The target is 28280_t:CDS:1 from Gigasporaceae, possibly a single domain of that protein.

Target sequence: MPKLLKQKCHLKKLESQKNKVQKIFKIITEFDHESLSKIHKILTDITNDTREEEMFQSIHEMPEPEKAKALLLFNSMRNPKGKHTNKIISPYLQKKALDFIKDPKNQIKKLKAENIELKSANRRLIRR

Starting antibody Fv, with heavy chain (HC) and light chain (LC) each numbered sequentially: VH: QVQLQESGPGLVKPSETLSLTCTVSGYSIGKFYKWNWIRQPFGKGLEWMGYISSLGRTNFNPSLKNRVTISRDTSKNQFSLKLSSVTAADTAVYYCARLEFLIEGDYWGQGTTVTVSS VL: DIQMTQSPSSLSASVGDRVTITCRASQDIDYYLNWYQQKPGKAPKLLIYYADTLQSGVPSRFSGSGSGTDYTFTISSLQPEDIATYFCQQSYRTPYTFGGGTKLEIK

Structure prediction before any mutation:
């Protein structure tokens, strides 16, 4: 059934995106507030003209252990095509990270609701 | 409702390792937030010892000079403290806590007293 | 490390009095200052976070204010059940640090 296979692939993609967003949110909660302010500024200042070296230079100026968390965060957000494009991090993940920093309670609520919907869709697909 | 409860031996000999476990109910320690240990020596203030995050990453108070290890068992929803080479100065009430003030508030265990004595 | 200097270390007041406790950080902590109440034999209880925001279920007689390095905790009308030790705590930068505490007694 080509239609059923296409639906399975779509659900797998959505689940993978949700898992990436959840990982990003988990890393963000590890920062103290001083470091989170620095991360917020780095995320906000990234443009299509920002080079990877500039982003990582700002991160390398952070003290340990916060630098290690920042490296993990930004490496998790890297656009795999970033060396061939001007978009060094995923615009989707960048927006999700910025939204979470502004309103973490609401974003956790939204992520929980999305997970419930994905579980329901997957159950309907499997019950054949 | 999130609840935390400390457990472990109340008496530890000098030079040995203090070992405590915090059991969490009402929230998975692997989901979000940091899981902290705080202690209060008798007649003294509170001292933050460190945390383990939902990703299993740790951050320790440098004042404890690498004597602290924090670990977790997500299948039992527990996180644990080890403090090596203890002395009488480590006699305190030990608390586990989730300290996420801007998101969902904080939760503390009731505390457990550990005495370091021969 | 950010040092938290809390004063006074002890305080005696009558029911109905206005009580004020101060906390000074060794550097700017950008409102990341919390106030805890601890009764004998109990864990600390969060009363106020982000300098001035009351935790859910905390009576409105408790309040906080301040900015930068200087923060203030106030009980507008002291009640008998407010006997406790009060601590400030900064959450701006690890290691998180606490003030020395203020032991509050009712005369």
């Amino acid at each position: 059934m080509p239609k059923l296979l296409k639906q399975k692939c779509h659900l797998k993609k959505l689940e993978s995106q949700k898992n990436k967003v959840q990982k990003i949110f988990k890393i963000i909660t590890e920062f103290d507030h001083e470091s989170l302010s620095k991360i917020h500024k780095i995320l906000t200042d990234i443009t299509n003209d920002t080079r990877e070296e500039e982003m990582f230079q700002s991160i390398h100026e952070m003290p340990e252990p916060e630098k290690a968390k920042a490296l993990l965060l930004f490496n998790s957000m890297r656009n795999p095509k970033g060396k061939h494009t001007n978009k060094i991090i995923s615009p989707y993940l960048q927006k999700k990270a910025l939204d979470f920093i502004k309103d973490p309670k609401n974003q956790i609520k939204k992520l929980k609701a999305e997970n419930i919907e994905l579980k329901s869709a997957n159950r309907r697909l499997i019950r054949r | 409702q999130v609840q935390l409860q400390e457990s472990g031996p109340g008496l530890v000999k000098p030079s040995e390792t203090l070992s405590l476990t915090c059991t969490v109910s009402g929230y998975s320690i692997g989901k979000f937030y940091k899981w902290n240990w705080i202690r209060q020596p008798f007649g003294k203030g509170l001292e933050w010892m460190g945390y383990i995050s939902s990703l299993g990453r740790t951050n320790f108070n440098p004042s404890l000079k690498n004597r602290v290890t924090i670990s977790r068992d997500t299948s039992k929803n527990q996180f644990s403290l080890k403090l090596s080479s203890v002395t009488a100065a480590d006699t305190a009430v030990y608390y586990c806590a989730r300290l996420e003030f801007l998101i969902e508030g904080d939760y503390w265990g009731q505390g457990t007293t550990v005495t370091v004595s021969s | 490390d950010i040092q938290m200097t809390q004063s006074p270390s002890s305080l005696s007041a009558s029911v109905g009095d206005r009580v004020t406790i101060t906390c000074r950080a060794s550097q700017d902590i950008d409102y990341y200052l919390n106030w805890y109440q601890q009764k004998p034999g109990k864990a600390p209880k969060l009363l106020i976070y982000y300098a001035d925001t009351l935790q859910s279920g905390v009576p409105s007689r408790f309040s906080g204010s301040g900015s930068g390095t200087d923060y203030t905790f106030t009980i507008s009308s002291l009640q008998p059940e407010d006997i406790a030790t009060y601590f400030c705590q900064q959450s701006y930068r690890t290691p998180y640090t606490f003030g020395g505490g203020t032991k509050l007694e009712i005369k």

All structures and effects described here come from computational prediction, and real binding may differ.

The first candidate carries LC Y32G/T94G, and the predicted effect is strongly negative. In the starting design, LC Tyr32 rests against target His33, and LC Thr94 makes a backbone hydrogen bond to target Asp32. The candidate has no reliable placement on the target. Glycine removes both side chains and loosens the backbone, which probably weakens the hold on these adjacent target residues. The starting design remains the template, the best design so far on which the next candidate is built.

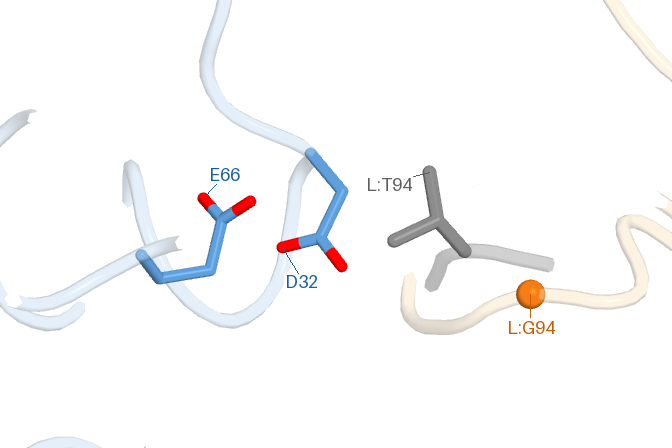
LC T94G with target Asp32 and Glu66, showing the old side chain in gray, the new one in orange and target residues in blue. The close-ups each come from a single predicted structure, whose polar contacts are dashed; only those that persist from model to model count as bonds in the text.

With HC K34Y/LC Y96E, the modelled interface deteriorates sharply. The template's HC Lys34 hydrogen-bonds to the backbone of target Thr29 and lies against Glu30, while LC Tyr96 only grazes target Asp32. No dependable binding mode emerges for the candidate. The pair removes a positive charge and adds a negative one beside acidic target residues, a plausible reason for the decline. Neither substitution is kept.

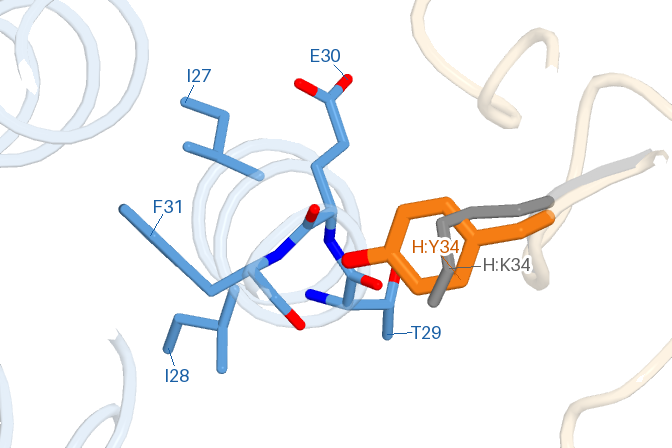
HC K34Y, overlaid on the template's pose, with target Ile27, Ile28, Thr29, Glu30 and Phe31.

Next comes HC Y33W/LC D30S, which is predicted to improve binding greatly. HC Tyr33 packed against target Ile108, and the larger tryptophan ring reaches Thr29 as well. LC position 30 makes no lasting contact as either aspartate or serine, but LC Thr94 gains a further hydrogen bond to target Asp32. Broader packing by the tryptophan is a likely contributor, although the two substitutions are not tested separately. This candidate becomes the template.

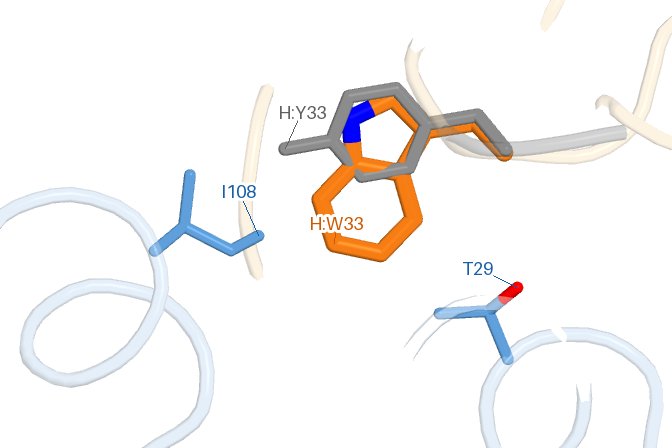
HC Y33W with target Thr29 and Ile108.

HC K34R/R57K is expected to hurt considerably. HC Arg34 keeps the lysine's hydrogen bond to the backbone of target Thr29 and adds one to that of Phe31, but no longer packs on Glu30. HC Arg57 lay against target Glu30 and Leu72 and formed a salt bridge with Glu30, whereas lysine hardly reaches the glutamate. HC Leu55 gains contact with Glu30, but HC Ser53 stops packing on it, and LC Thr94 loses its hydrogen bonds to target Asp32. Net charge is unchanged, so side-chain shape and reach seem to matter here. The template stays.

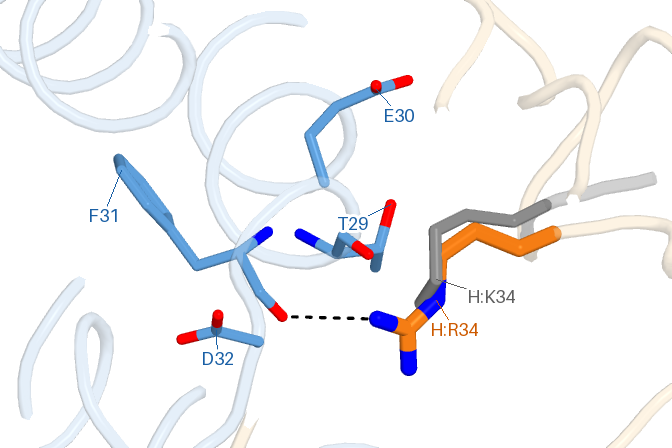
HC K34R with target Thr29, Glu30, Phe31 and Asp32.

For HC G30N/S54R, the predicted effect is heavily negative. HC Gly30 makes a backbone hydrogen bond to target Lys26, which HC Ser54 touches only lightly. The candidate's position on the target is too uncertain to assign new contacts. Arginine near Lys26 could cause repulsion, and asparagine may fit poorly where glycine sat. Both are dropped.

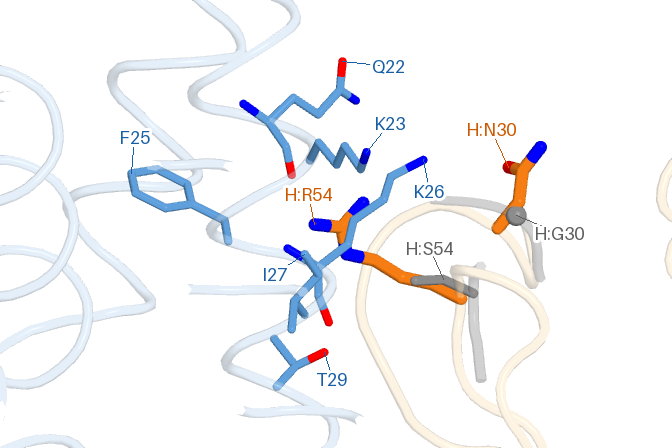
HC S54R and G30N, overlaid on the template's pose, with target Gln22, Lys23, Phe25, Lys26, Ile27 and Thr29.

HC S53D/R57K is predicted to impair binding severely. Both original residues engage target Glu30, HC Ser53 through a hydrogen bond and HC Arg57 through its salt bridge, and the candidate finds no convincing pose. Aspartate would put a negative charge where the glutamate had a hydrogen-bond donor, and lysine may again be a poor stand-in for arginine. The template is unchanged.

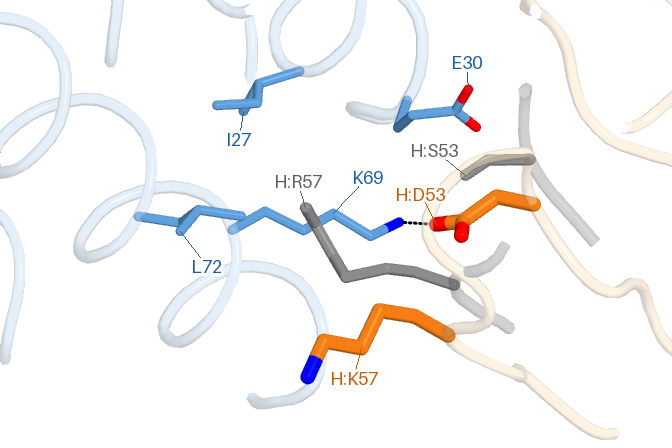
HC R57K and S53D with target Ile27, Glu30, Lys69 and Leu72.

The modelled interface improves with HC K31S/LC Y92W. HC Lys31 sat close to the like charge of target Lys112, and serine removes that pairing while just brushing Lys26. LC Trp92 keeps the tyrosine's backbone-to-backbone hydrogen bonds with target His33 and Glu34 and packs on the same residues. Less repulsion, a broader ring or both could account for the gain. Both substitutions enter the template.

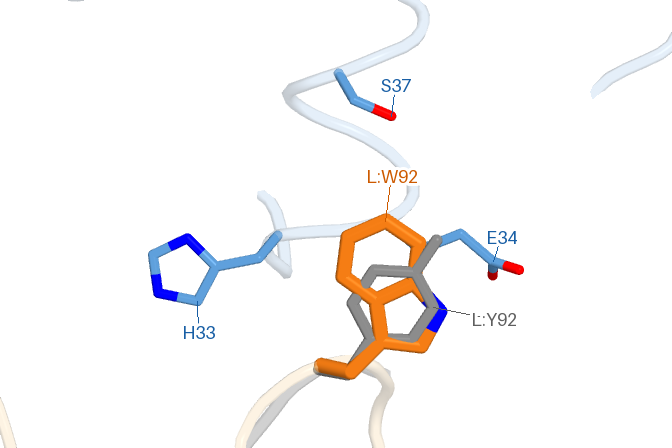
LC Y92W with target His33, Glu34 and Ser37.

HC S53Q/LC R93L has a strongly negative predicted effect. In the template, HC Ser53 hydrogen-bonds to target Glu30, and LC Arg93 lies along target Glu34 in a salt bridge. The candidate cannot be placed with confidence. Leucine has no charge to offer Glu34, and glutamine, though able to donate a hydrogen bond, may be too long for the serine's space. Neither is carried forward.

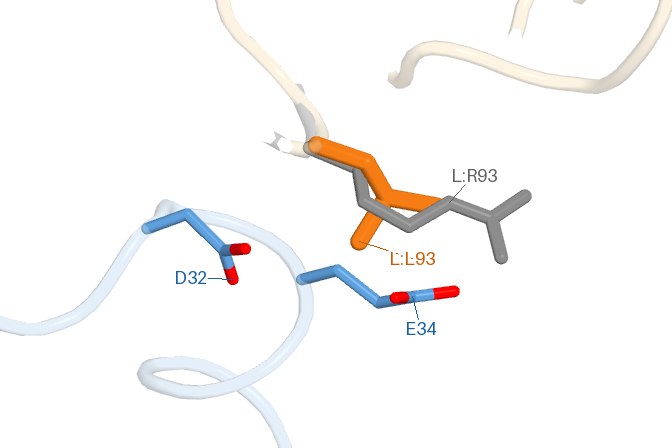
LC R93L, overlaid on the template's pose, with target Asp32 and Glu34.

The candidate with HC F32H/LC W92Y is expected to hurt binding a great deal. HC Phe32 spans target Phe25, Lys26 and Ile108, while the smaller, more polar histidine keeps only Lys26. LC Tyr92 contacts the same residues as tryptophan did. Elsewhere, HC Leu55 gains packing on target Glu30 and LC Arg93 on Asp32, but HC Ile103 leaves target Lys105 and LC Thr94 loses its additional hydrogen bond to Asp32. Lost hydrophobic packing probably contributes, though the return to tyrosine may too. The template is retained.

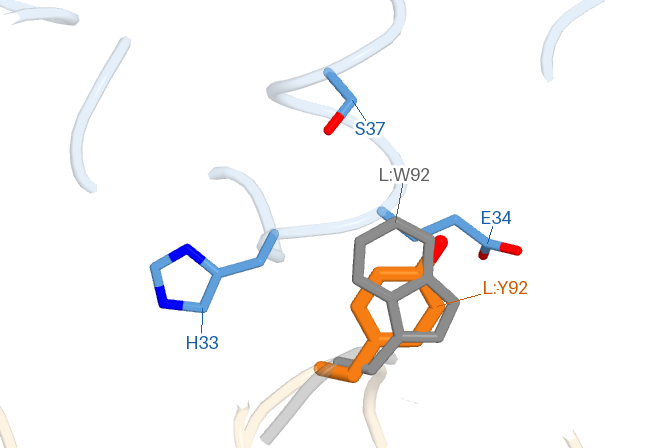
LC W92Y with target His33, Glu34 and Ser37.

Under HC R57K/LC W92Y, the modelled interface deteriorates substantially. HC Lys57 still lies against target Glu30 but lacks the arginine's salt bridge. HC Lys34 also stops packing on Glu30, while HC Leu55 starts to. LC Tyr92 again preserves its contacts with target His33 and Glu34. Every candidate with HC Lys57 has fared much worse, which suggests that arginine's broad guanidinium group suits Glu30, although that substitution never appears alone. Both changes are discarded.

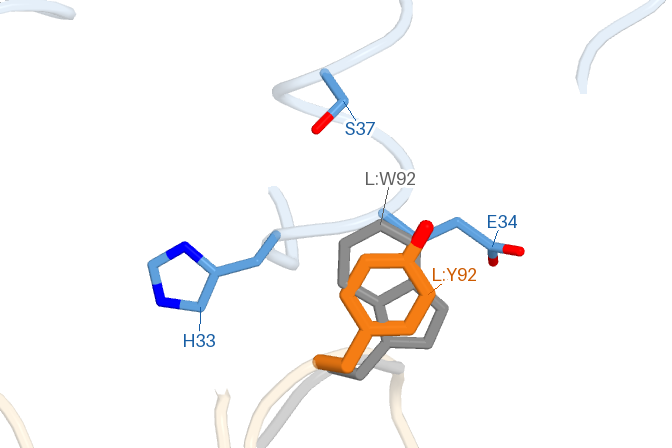
LC W92Y with target His33, Glu34 and Ser37.

HC S54D/LC S91T is predicted to impair binding. Where serine only skimmed target Lys26, HC Asp54 packs against it and hydrogen-bonds to Thr29, and HC Ser31 gains a backbone hydrogen bond to Lys26. However, the aspartate also sits near the negative charge of target Glu30. LC position 91 stays in marginal contact with target His33. Repulsion may outweigh the added contacts, and the template stands.

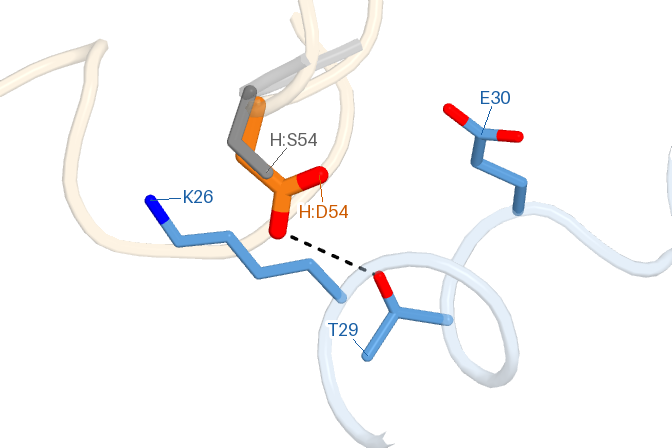
HC S54D with target Lys26, Thr29 and Glu30.

The predicted effect of HC F101G/I103Y is positive. HC position 101 has no persistent target contact before or after. HC Ile103 packed on target Pro104 and Lys105, and tyrosine keeps Pro104 while trading Lys105 for His33. An aromatic ring suits both histidine and proline, and glycine might help the loop adjust, but their shares cannot be separated. This candidate is the new template.

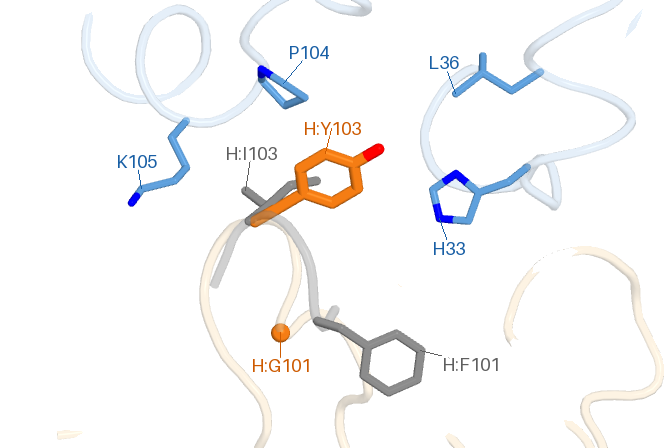
HC I103Y and F101G with target His33, Leu36, Pro104 and Lys105.

HC G30H/S31I is expected to hurt. HC His30 retains the glycine's backbone hydrogen bond to target Lys26. HC Ser31 lightly touched target Lys26 and Lys112, and isoleucine lightly touches Gln22 and Lys26. These small differences do not explain the result, and the template is kept.

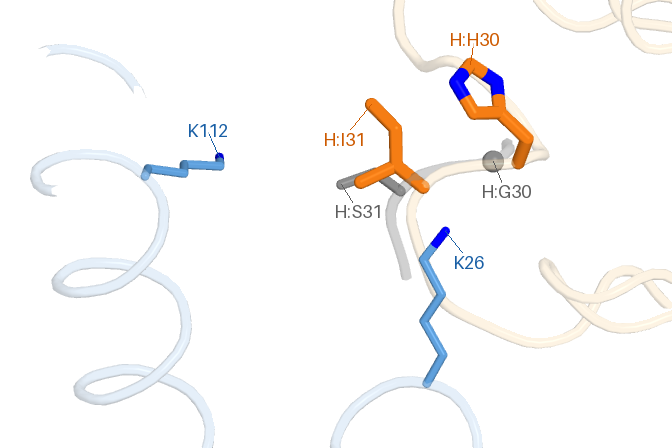
HC G30H and S31I with target Lys26 and Lys112.

With HC L102S/LC Y32K, the modelled interface deteriorates. HC Leu102 had only a glancing contact with target His33, and serine has no stable one. LC Lys32 still packs on His33, but the binder shifts on the target. A flexible, charged chain may support the histidine less well than the tyrosine ring did. Neither substitution is adopted.

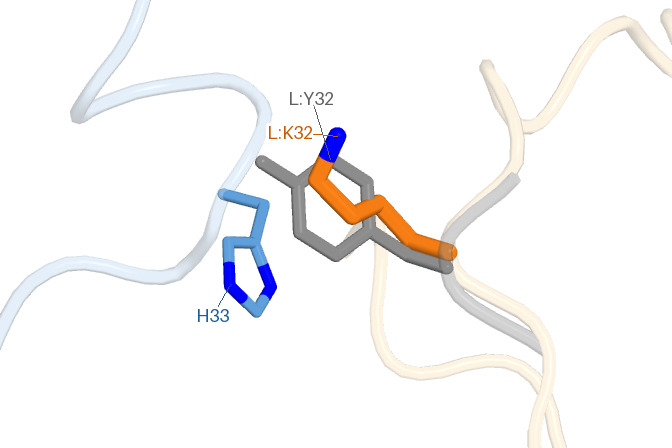
LC Y32K with target His33.

HC W33Y/E104D is predicted to impair binding markedly. HC Trp33 packs on target Thr29 and Ile108, which tyrosine scarcely reaches. HC Glu104 grazed target Lys105 and Ile108, and the shorter aspartate grazes only Lys105. Together with the earlier gain that accompanied HC Y33W, this points to the value of the larger ring, although a second substitution is present each time. The template is unchanged.

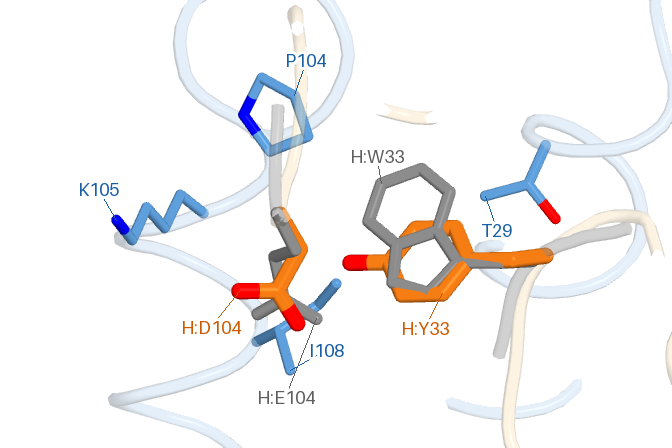
HC W33Y and E104D with target Thr29, Pro104, Lys105 and Ile108.

The best design overall carries HC K31S/Y33W/F101G/I103Y and LC D30S/Y92W. It has a confidently modelled interface and is predicted to bind far better than the starting design.

Final sequence: VH: QVQLQESGPGLVKPSETLSLTCTVSGYSIGSFWKWNWIRQPFGKGLEWMGYISSLGRTNFNPSLKNRVTISRDTSKNQFSLKLSSVTAADTAVYYCARLEGLYEGDYWGQGTTVTVSS VL: DIQMTQSPSSLSASVGDRVTITCRASQDISYYLNWYQQKPGKAPKLLIYYADTLQSGVPSRFSGSGSGTDYTFTISSLQPEDIATYFCQQSWRTPYTFGGGTKLEIK

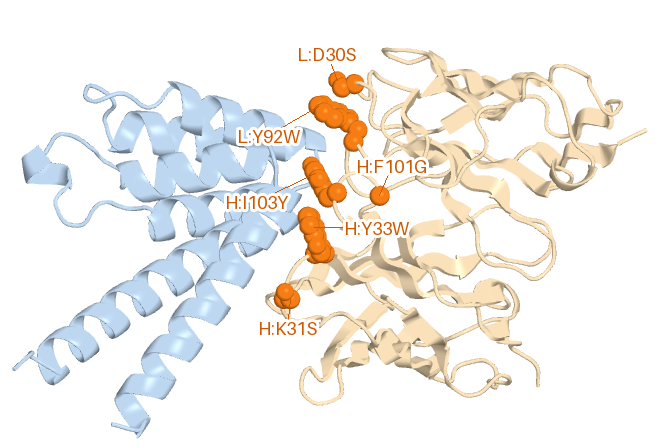
The final complex, with the target in pale blue, the binder in pale orange and side chains that differ from the start as orange spheres.

Against this target, the predictions favor large aromatic side chains in two areas. HC Phe32 and Trp33 cover target Phe25, Lys26, Thr29 and Ile108, with HC Leu55 nearby on Lys26 and Ile27. HC Tyr103, LC Tyr32 and LC Trp92 gather around target His33, with Tyr103 also reaching Pro104.

The predictions also favor positive charges and hydrogen-bond donors facing the target's acidic residues. Target Glu30 is held by HC Arg57, Lys34 and the small Ser53, along with HC Tyr51, which bonds to its backbone and to target Lys69. Target Glu34 pairs with LC Arg93, and target Asp32 with LC Thr94. Backbone hydrogen bonds from HC Gly30 and LC Trp92 complete the interface.

Because the substitutions come in pairs, individual preferences remain inferences. They argue against acidic side chains near target Glu30 or Asp32, positive charges near target Lys26 or Lys112, shrinking the contacting aromatic rings, and treating lysine and arginine as interchangeable around Glu30.